# Fitting a nanobody to a DUF7793 protein

A surface crowded with charges poses a chemical problem: a binder must displace water from them and offer suitable partners in return. This site, on a DUF7793 domain-containing protein from a Flavobacteriales bacterium, mixed arginines and glutamates on helices and strands with a partly nonpolar N-terminal loop.

Target: MSFQPRSIATRIATITLVRPGFLEQRYHPGERIDLPGFAENKRARLELTQGMPCVMLSIIPRDMDFDMEVTAVDHFGPERGQDTLRALAVVVHDSMAEMVTKLFFTYFPTVFRTQVFNQETEARRWLEQQLAEMRQEAGELGP

Starting nanobody: EVQLVESGGGLVQAGGSLRLSCVASGITIEDNYLAWYRQPPGNERDWVATIFDDITDYADSVKGRFTVSRDNAKNTLYLQMNSLEPEDTATYYCWDSNEQIWGQGTLVTVSS

Backbone model:
């Protein structure tokens, strides 16, 4: 199967399709995480995946600044038919990012699996399992 | 200067083996997401294998035949290729996702 790796840089993150079905979203240190940034990131993800199911690793570096409005709006909400995300692992590196992330998913549960980690290895191990389950489900459903 | 340099390519008969190396300089690869890609003649690059820490994954076409590994002390990524087939003929590249850099490539030619 032919595959070229692709990246899109947004204001707040670089989003890379690093192999079939696997996205990495690495937030840029020093930027403010806000709703316009999330909207730009979503457009980038949709462009990179073009409807293919995927898992995503999202890495939030230490000391990121958050616009707390990000916790008040369901930015994964009614666009499910266009968003093919099947699992999301969020790696956080401080207690603020952990609190903000967990609070958001408590109020806005997603239809895809979401988990928060403080170690990238654990997040990647979990995502590998999610990706394998996704591939098995696709094979069981057939063409 | 940040560089990835592949080596170990060459001509091999079908059924043979090669080990490719990718030596990194100017960065430390231990905590990085690393991959091997290949570009067959006249085609686009294809993903081959990925390694992060002890977690690996492979394209279906190479699973069971290829093994990715690394030696952190030598700052080197490896690809062990066994049971080579003519369809494995390609230029092989290493890639570091964290740094968004490619190596220059090493050619592997598998003859029947």
């Amino acid at each position: 199967m032919s595959f070229q790796p692709r990246s899109i840089a947004t204001r707040i993150a670089t989003i890379t399709l690093v192999r079939p079905g696997f996205l990495e979203q690495r937030y840029h240190p020093g930027e403010r995480i806000d709703l316009p940034g999330f909207a730009e990131n979503k457009r980038a993800r949709l462009e990179l995946t073009q409807g293919m199911p995927c898992v995503m690793l999202s890495i939030i570096p230490r000391d990121m600044d958050f616009d707390m409005e990000v916790t008040a709006v369901d930015h994964f909400g009614p666009e499910r038919g266009q968003d093919t995300l099947r699992a999301l692992a969020v790696v956080v590196h401080d207690s603020m990012a952990e609190m903000v992330t967990k609070l958001f998913f408590t109020y806005f549960p997603t239809v895809f699996r979401t988990q928060v980690f403080n170690q990238e290895t654990e997040a990647r191990r979990w995502l590998e399992q999610q990706l394998a389950e996704m591939r098995q489900e696709a094979g069981e459903l057939g063409p | 200067e940040v560089q990835l340099v592949e080596s170990g390519g060459g001509l091999v008969q079908a059924g043979g083996s090669l080990r490719l190396s990718c030596v990194a300089s100017g960065i430390t690869i231990e905590d990085n997401y690393l991959a091997w890609y290949r570009q067959p003649p006249g085609n686009e690059r294809d993903w081959v294998a990925t390694i992060f820490d002890d977690i690996t994954d492979y394209a279906d076409s190479v699973k069971g035949r290829f093994t990715v590994s690394r030696d952190n002390a030598k700052n080197t990524l490896y690809l062990q290729m066994n049971s080579l087939e003519p369809e494995d003929t390609a230029t092989y590249y290493c890639w570091d996702s964290n740094e968004q850099i490619w190596g220059q490539g090493t050619l592997v030619t598998v003859s029947s």

All structures and binding outcomes were computed, not measured. Numbering is sequential along each chain, without an antibody scheme. Each round made replacements in the incumbent, the best binder so far.

## Round 1: Y33Q

According to the structural model, Y33Q increased binding. In CDR1, Tyr33 had rested against target Val18 and Arg124 and hydrogen-bonded to Arg19. Gln33 still touched Arg124 and hydrogen-bonded to it and Glu24, plausibly because an amide can both donate and accept. Binder Ser97 lost its bond to Glu24, while Thr50 met Arg19. Gln33 was carried forward.

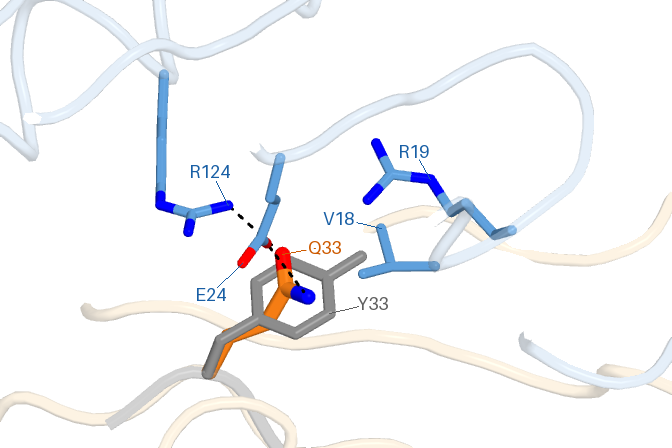
Y33Q near target Val18, Arg19, Glu24 and Arg124, with the old side chain gray, the new orange and target residues blue. Only one of the repeated predictions is pictured each time, with dashes for its possible hydrogen bonds; the text follows the consensus of the predictions, so the two can differ.

## Round 2: I55N/Q100Y

After I55N/Q100Y, the binder showed a large loss in predicted affinity. CDR2 Ile55 had lain along the target helix from Thr121 to Glu128, and CDR3 Gln100 had hydrogen-bonded to target Ser7 and Thr16. No reliable pose emerged to distinguish the effects of the two replacements.

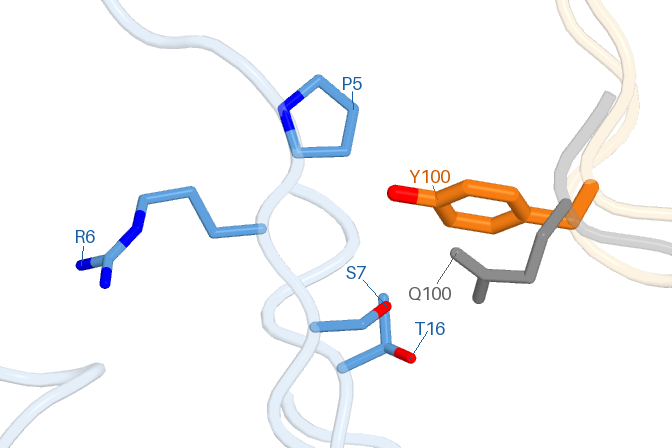
Q100Y beside target Pro5, Arg6, Ser7 and Thr16.

## Round 3: S97D/Q100D

The model indicated that S97D/Q100D weakened the interface. In CDR3, Asp97 formed a salt bridge with target Arg124 but approached the like-charged Glu24, which serine had only grazed. Asp100 lost glutamine's hydrogen bonds and found no steady partner. These costs may have outweighed the new bridge.

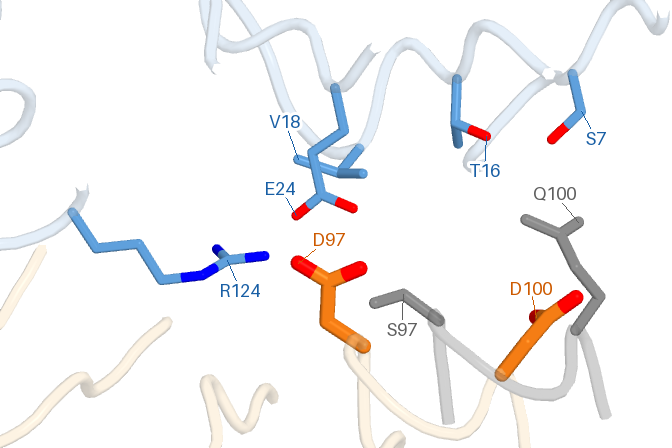
S97D/Q100D with target Ser7, Thr16, Val18, Glu24 and Arg124.

## Round 4: F52L/D53A

Following F52L/D53A, the nanobody was predicted to bind much more strongly. In CDR2, Phe52 had covered target Glu120, Thr121 and Arg124; Leu52 lay against Arg124 and Arg125, whose methylene chains can accommodate a nonpolar neighbor. Ala53 gave up aspartate's hydrogen bond to Thr121.

The pose shifted: binder Asp31 made a backbone hydrogen bond to Thr121, and Gln33 exchanged Glu24 for Glu128. This reseating may explain the gain. Both replacements entered the incumbent.

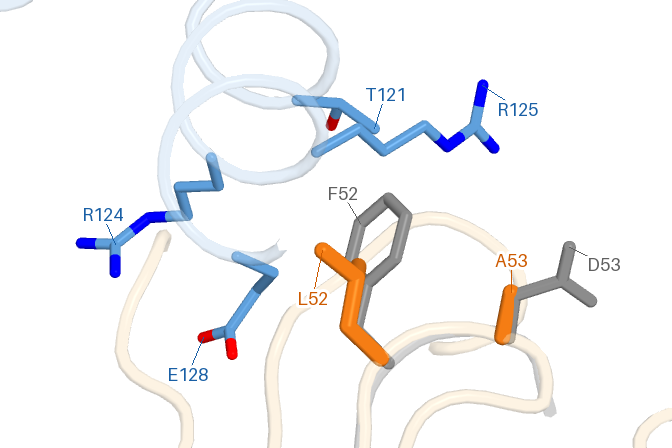
F52L/D53A near target Thr121, Arg124, Arg125 and Glu128, with the old binder laid onto the new pose.

## Round 5: Q33Y

For Q33Y, the model expected binding to fall sharply. Restoring tyrosine removed the amide that linked target Arg124 and Glu128, and no dependable pose was found. The bulky ring probably could not fill that role.

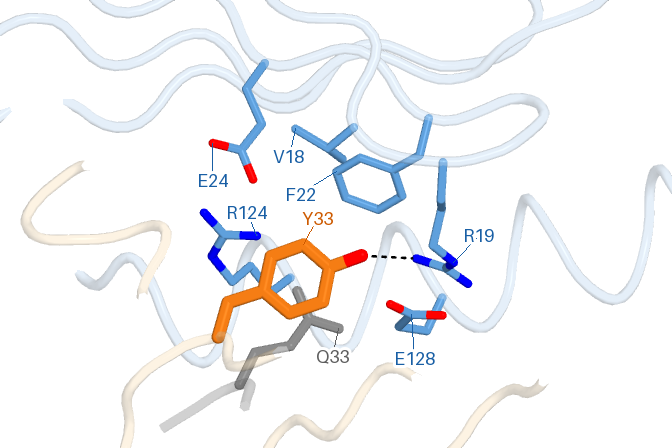
Q33Y among target Val18, Arg19, Phe22, Glu24, Arg124 and Glu128.

## Round 6: Q33Y/L52F

According to the model, Q33Y/L52F greatly decreased binding. The pose shifted and both rings resumed their starting contacts, Tyr33 with target Val18, Arg19 and Arg124, and Phe52 with Glu120, Thr121 and Arg124. Binder Asp31 lost its bond to Thr121. Ala53 remained, so alanine evidently could not sustain the earlier gains by itself.

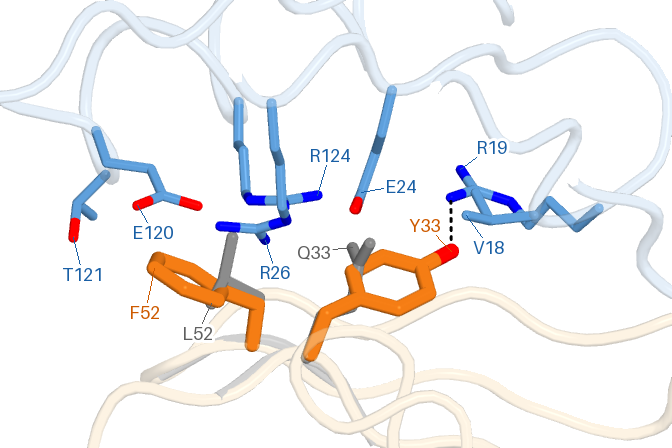
Q33Y/L52F near target Val18, Arg19, Glu24, Arg26, Glu120, Thr121 and Arg124, with the old binder laid onto the new pose.

## Round 7: D31E/L52M

After D31E/L52M, predicted affinity dropped below the incumbent's. Glu31 in CDR1 preserved aspartate's backbone bond to target Thr121 and salt bridge with Arg125. Met52 kept leucine's partners and also reached Thr121 and Glu128. The contacts did not explain the loss.

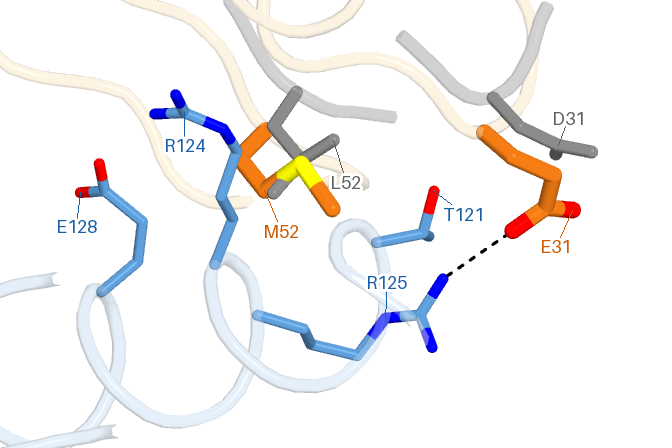
D31E/L52M beside target Thr121, Arg124, Arg125 and Glu128.

## Round 8: D31N

The model suggested that D31N severely weakened the interface. Asparagine, similar in size to aspartate but neutral, retained the backbone bond to target Thr121 and lost the salt bridge with Arg125. This single replacement implied that the negative charge mattered.

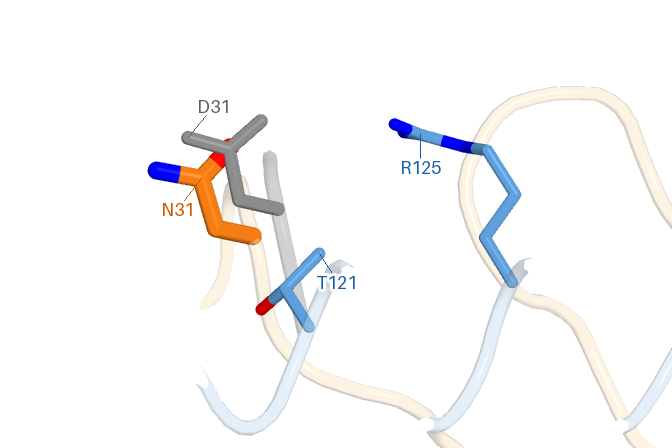
D31N with target Thr121 and Arg125.

## Round 9: L52Y/D57E

Following L52Y/D57E, modelled binding was much weaker. The pair put a ring in leucine's place and lengthened CDR2 Asp57, which had formed salt bridges with target Arg19 and Arg135. Either could have spoiled the fit, but the pose was too uncertain to tell.

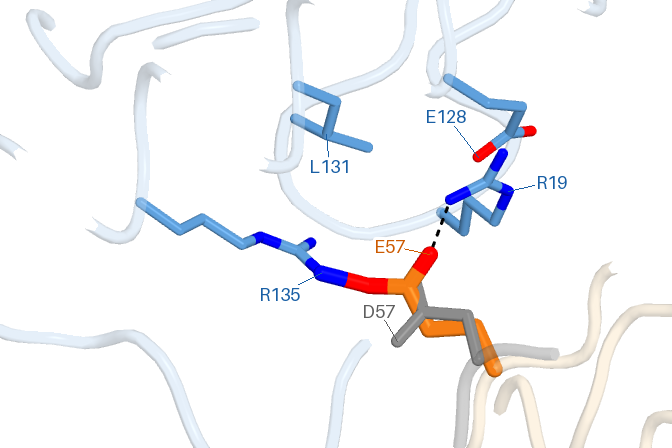
D57E near target Arg19, Glu128, Leu131 and Arg135.

## Round 10: Q33G/S97K

For Q33G/S97K, binding was expected to fall steeply. Glycine removed the amide serving target Arg124 and Glu128. Lysine added positive charge where Ser97 had made a backbone hydrogen bond to target Arg26. Both were plausible liabilities, though no credible pose was obtained.

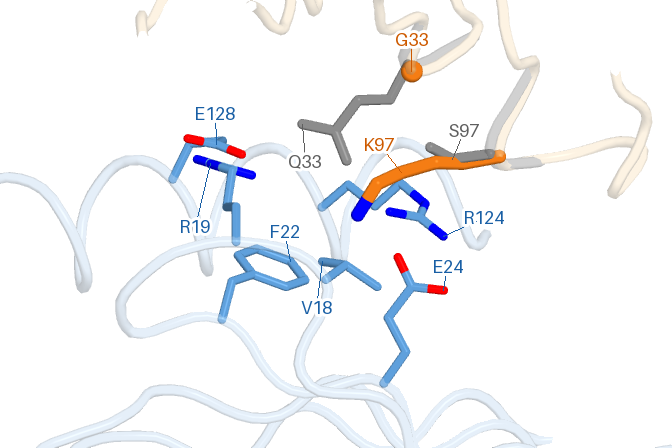
Q33G/S97K near target Val18, Arg19, Phe22, Glu24, Arg124 and Glu128, with the variant laid onto the earlier pose.

## Round 11: L52I

According to the structural model, L52I markedly decreased binding. The variant had no reliable pose. Isoleucine matches leucine in size but branches nearer the backbone, suggesting that the fit against target Arg124 and Arg125 depended on shape as well as hydrophobicity.

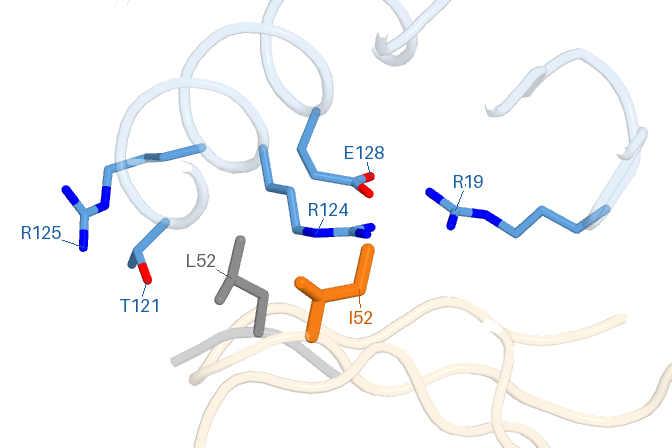
L52I among target Arg19, Thr121, Arg124, Arg125 and Glu128.

## Round 12: L52N

After L52N, the binder suffered a large loss in computed affinity. Asn52 left target Arg125 and hydrogen-bonded to Arg124 and Glu128. The pose shifted, and binder Gln33 abandoned Arg124 while meeting Val18. The new amide may have competed for Gln33's partners while sacrificing leucine's nonpolar contact.

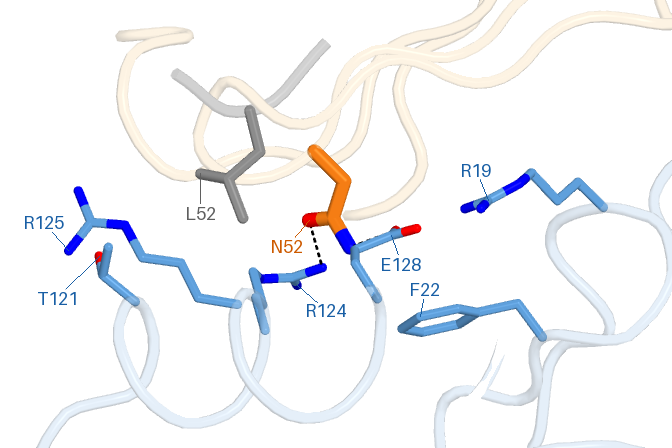
L52N among target Arg19, Phe22, Thr121, Arg124, Arg125 and Glu128.

## Round 13: L52H/I55L

The model indicated that L52H/I55L greatly weakened the interface. His52 touched only target Arg124, and Leu55 lay against Arg124 and Arg125, whereas Ile55 had met Glu128. In the shifted pose, binder Asp31 lost its bond to Thr121 and Gln33 its bond to Glu128, a likely cost.

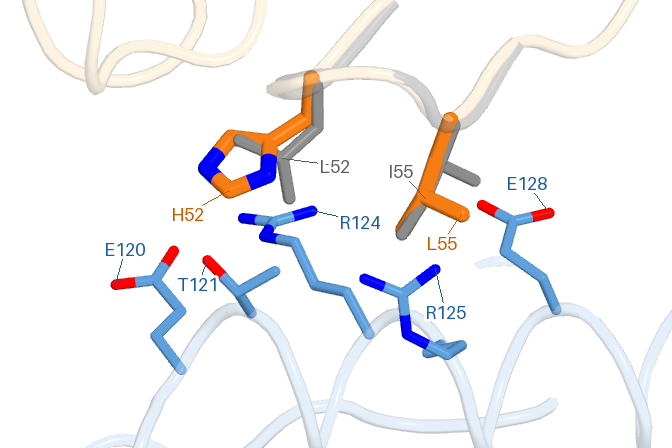
L52H/I55L near target Glu120, Thr121, Arg124, Arg125 and Glu128, with the old binder laid onto the new pose.

## Round 14: A53D/W95Y

Following A53D/W95Y, the nanobody was predicted to bind more strongly. Alanine had lacked a steady partner, but the restored Asp53 formed a salt bridge with target Arg125. Neither tryptophan nor tyrosine at CDR3 position 95 made lasting contact, and framework Tyr37 lost its bond to the target's Val18 backbone. The bridge offered a likely explanation, although neither replacement was tested alone. Both were carried forward.

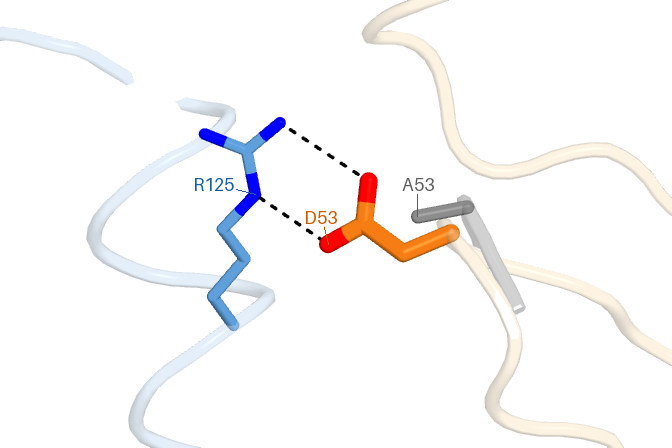
A53D beside target Arg125.

## Round 15: S97D

For S97D, the model expected binding to hold about level. Asp97 kept the backbone bond to target Arg26 and added salt bridges with Arg26 and Arg124, but sat near Glu24. Attraction and repulsion may have cancelled. The incumbent kept Ser97.

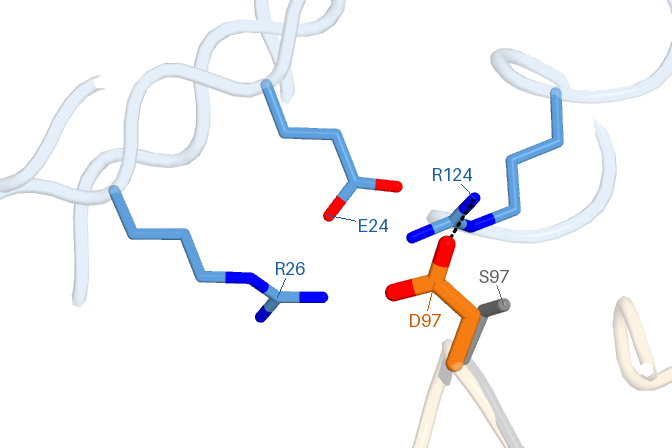
S97D with target Glu24, Arg26 and Arg124.

## Round 16: L52Y/S97G

According to the model, L52Y/S97G sharply decreased binding. No trustworthy pose emerged. Tyrosine may have crowded target Arg124 and Arg125, or glycine may have loosened CDR3 near Arg26; the effects were not separated.

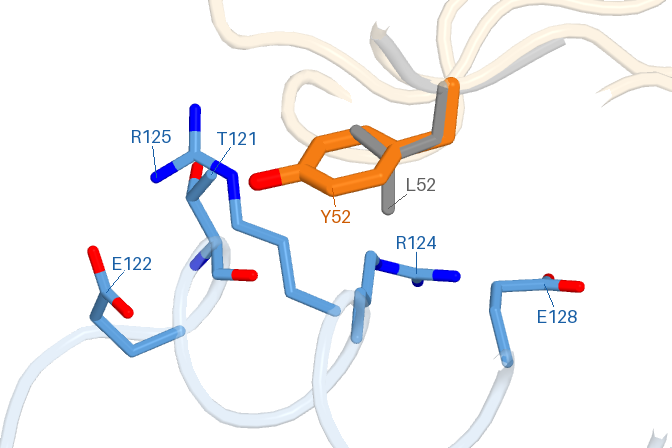
L52Y near target Thr121, Glu122, Arg124, Arg125 and Glu128, with the variant laid onto the earlier pose.

## The resulting design

The best design came from round 14 and differed from the start by Y33Q/F52L/W95Y. Its interface was modelled with confidence, and its predicted binding was far stronger than the starting nanobody's.

Its sequence: EVQLVESGGGLVQAGGSLRLSCVASGITIEDNQLAWYRQPPGNERDWVATILDDITDYADSVKGRFTVSRDNAKNTLYLQMNSLEPEDTATYYCYDSNEQIWGQGTLVTVSS

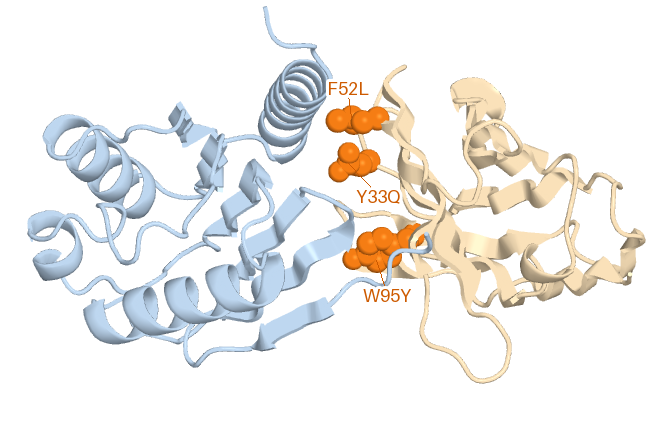
The whole final complex, with the target pale blue, the binder pale orange and side chains differing from the start as orange spheres.

## What this target wants from a binder

The predictions favored a close fit to the target helix bearing Arg124, Arg125 and Glu128. On the binder, this meant glutamine at 33 to hydrogen-bond with Arg124 and Glu128, leucine at 52 against both arginines, and aspartate at 31 for Arg125. Aspartate at 53 probably helped there too.

Around that core, binder Asp57 paired with target Arg19 and Arg135, Ile55 met Glu128, and Ser97 and Gln100 engaged Arg26. Framework Tyr37 and Trp47 covered the target's N-terminal loop. The individual value of these contacts remained unestablished.

The predictions disfavored tyrosine at 33, neutralizing Asp31, and isoleucine or asparagine at 52. Rings and methionine at 52 also fared worse than leucine, though only in combined replacements. Acid at 97, near target Glu24, brought no predicted gain despite its added salt bridges.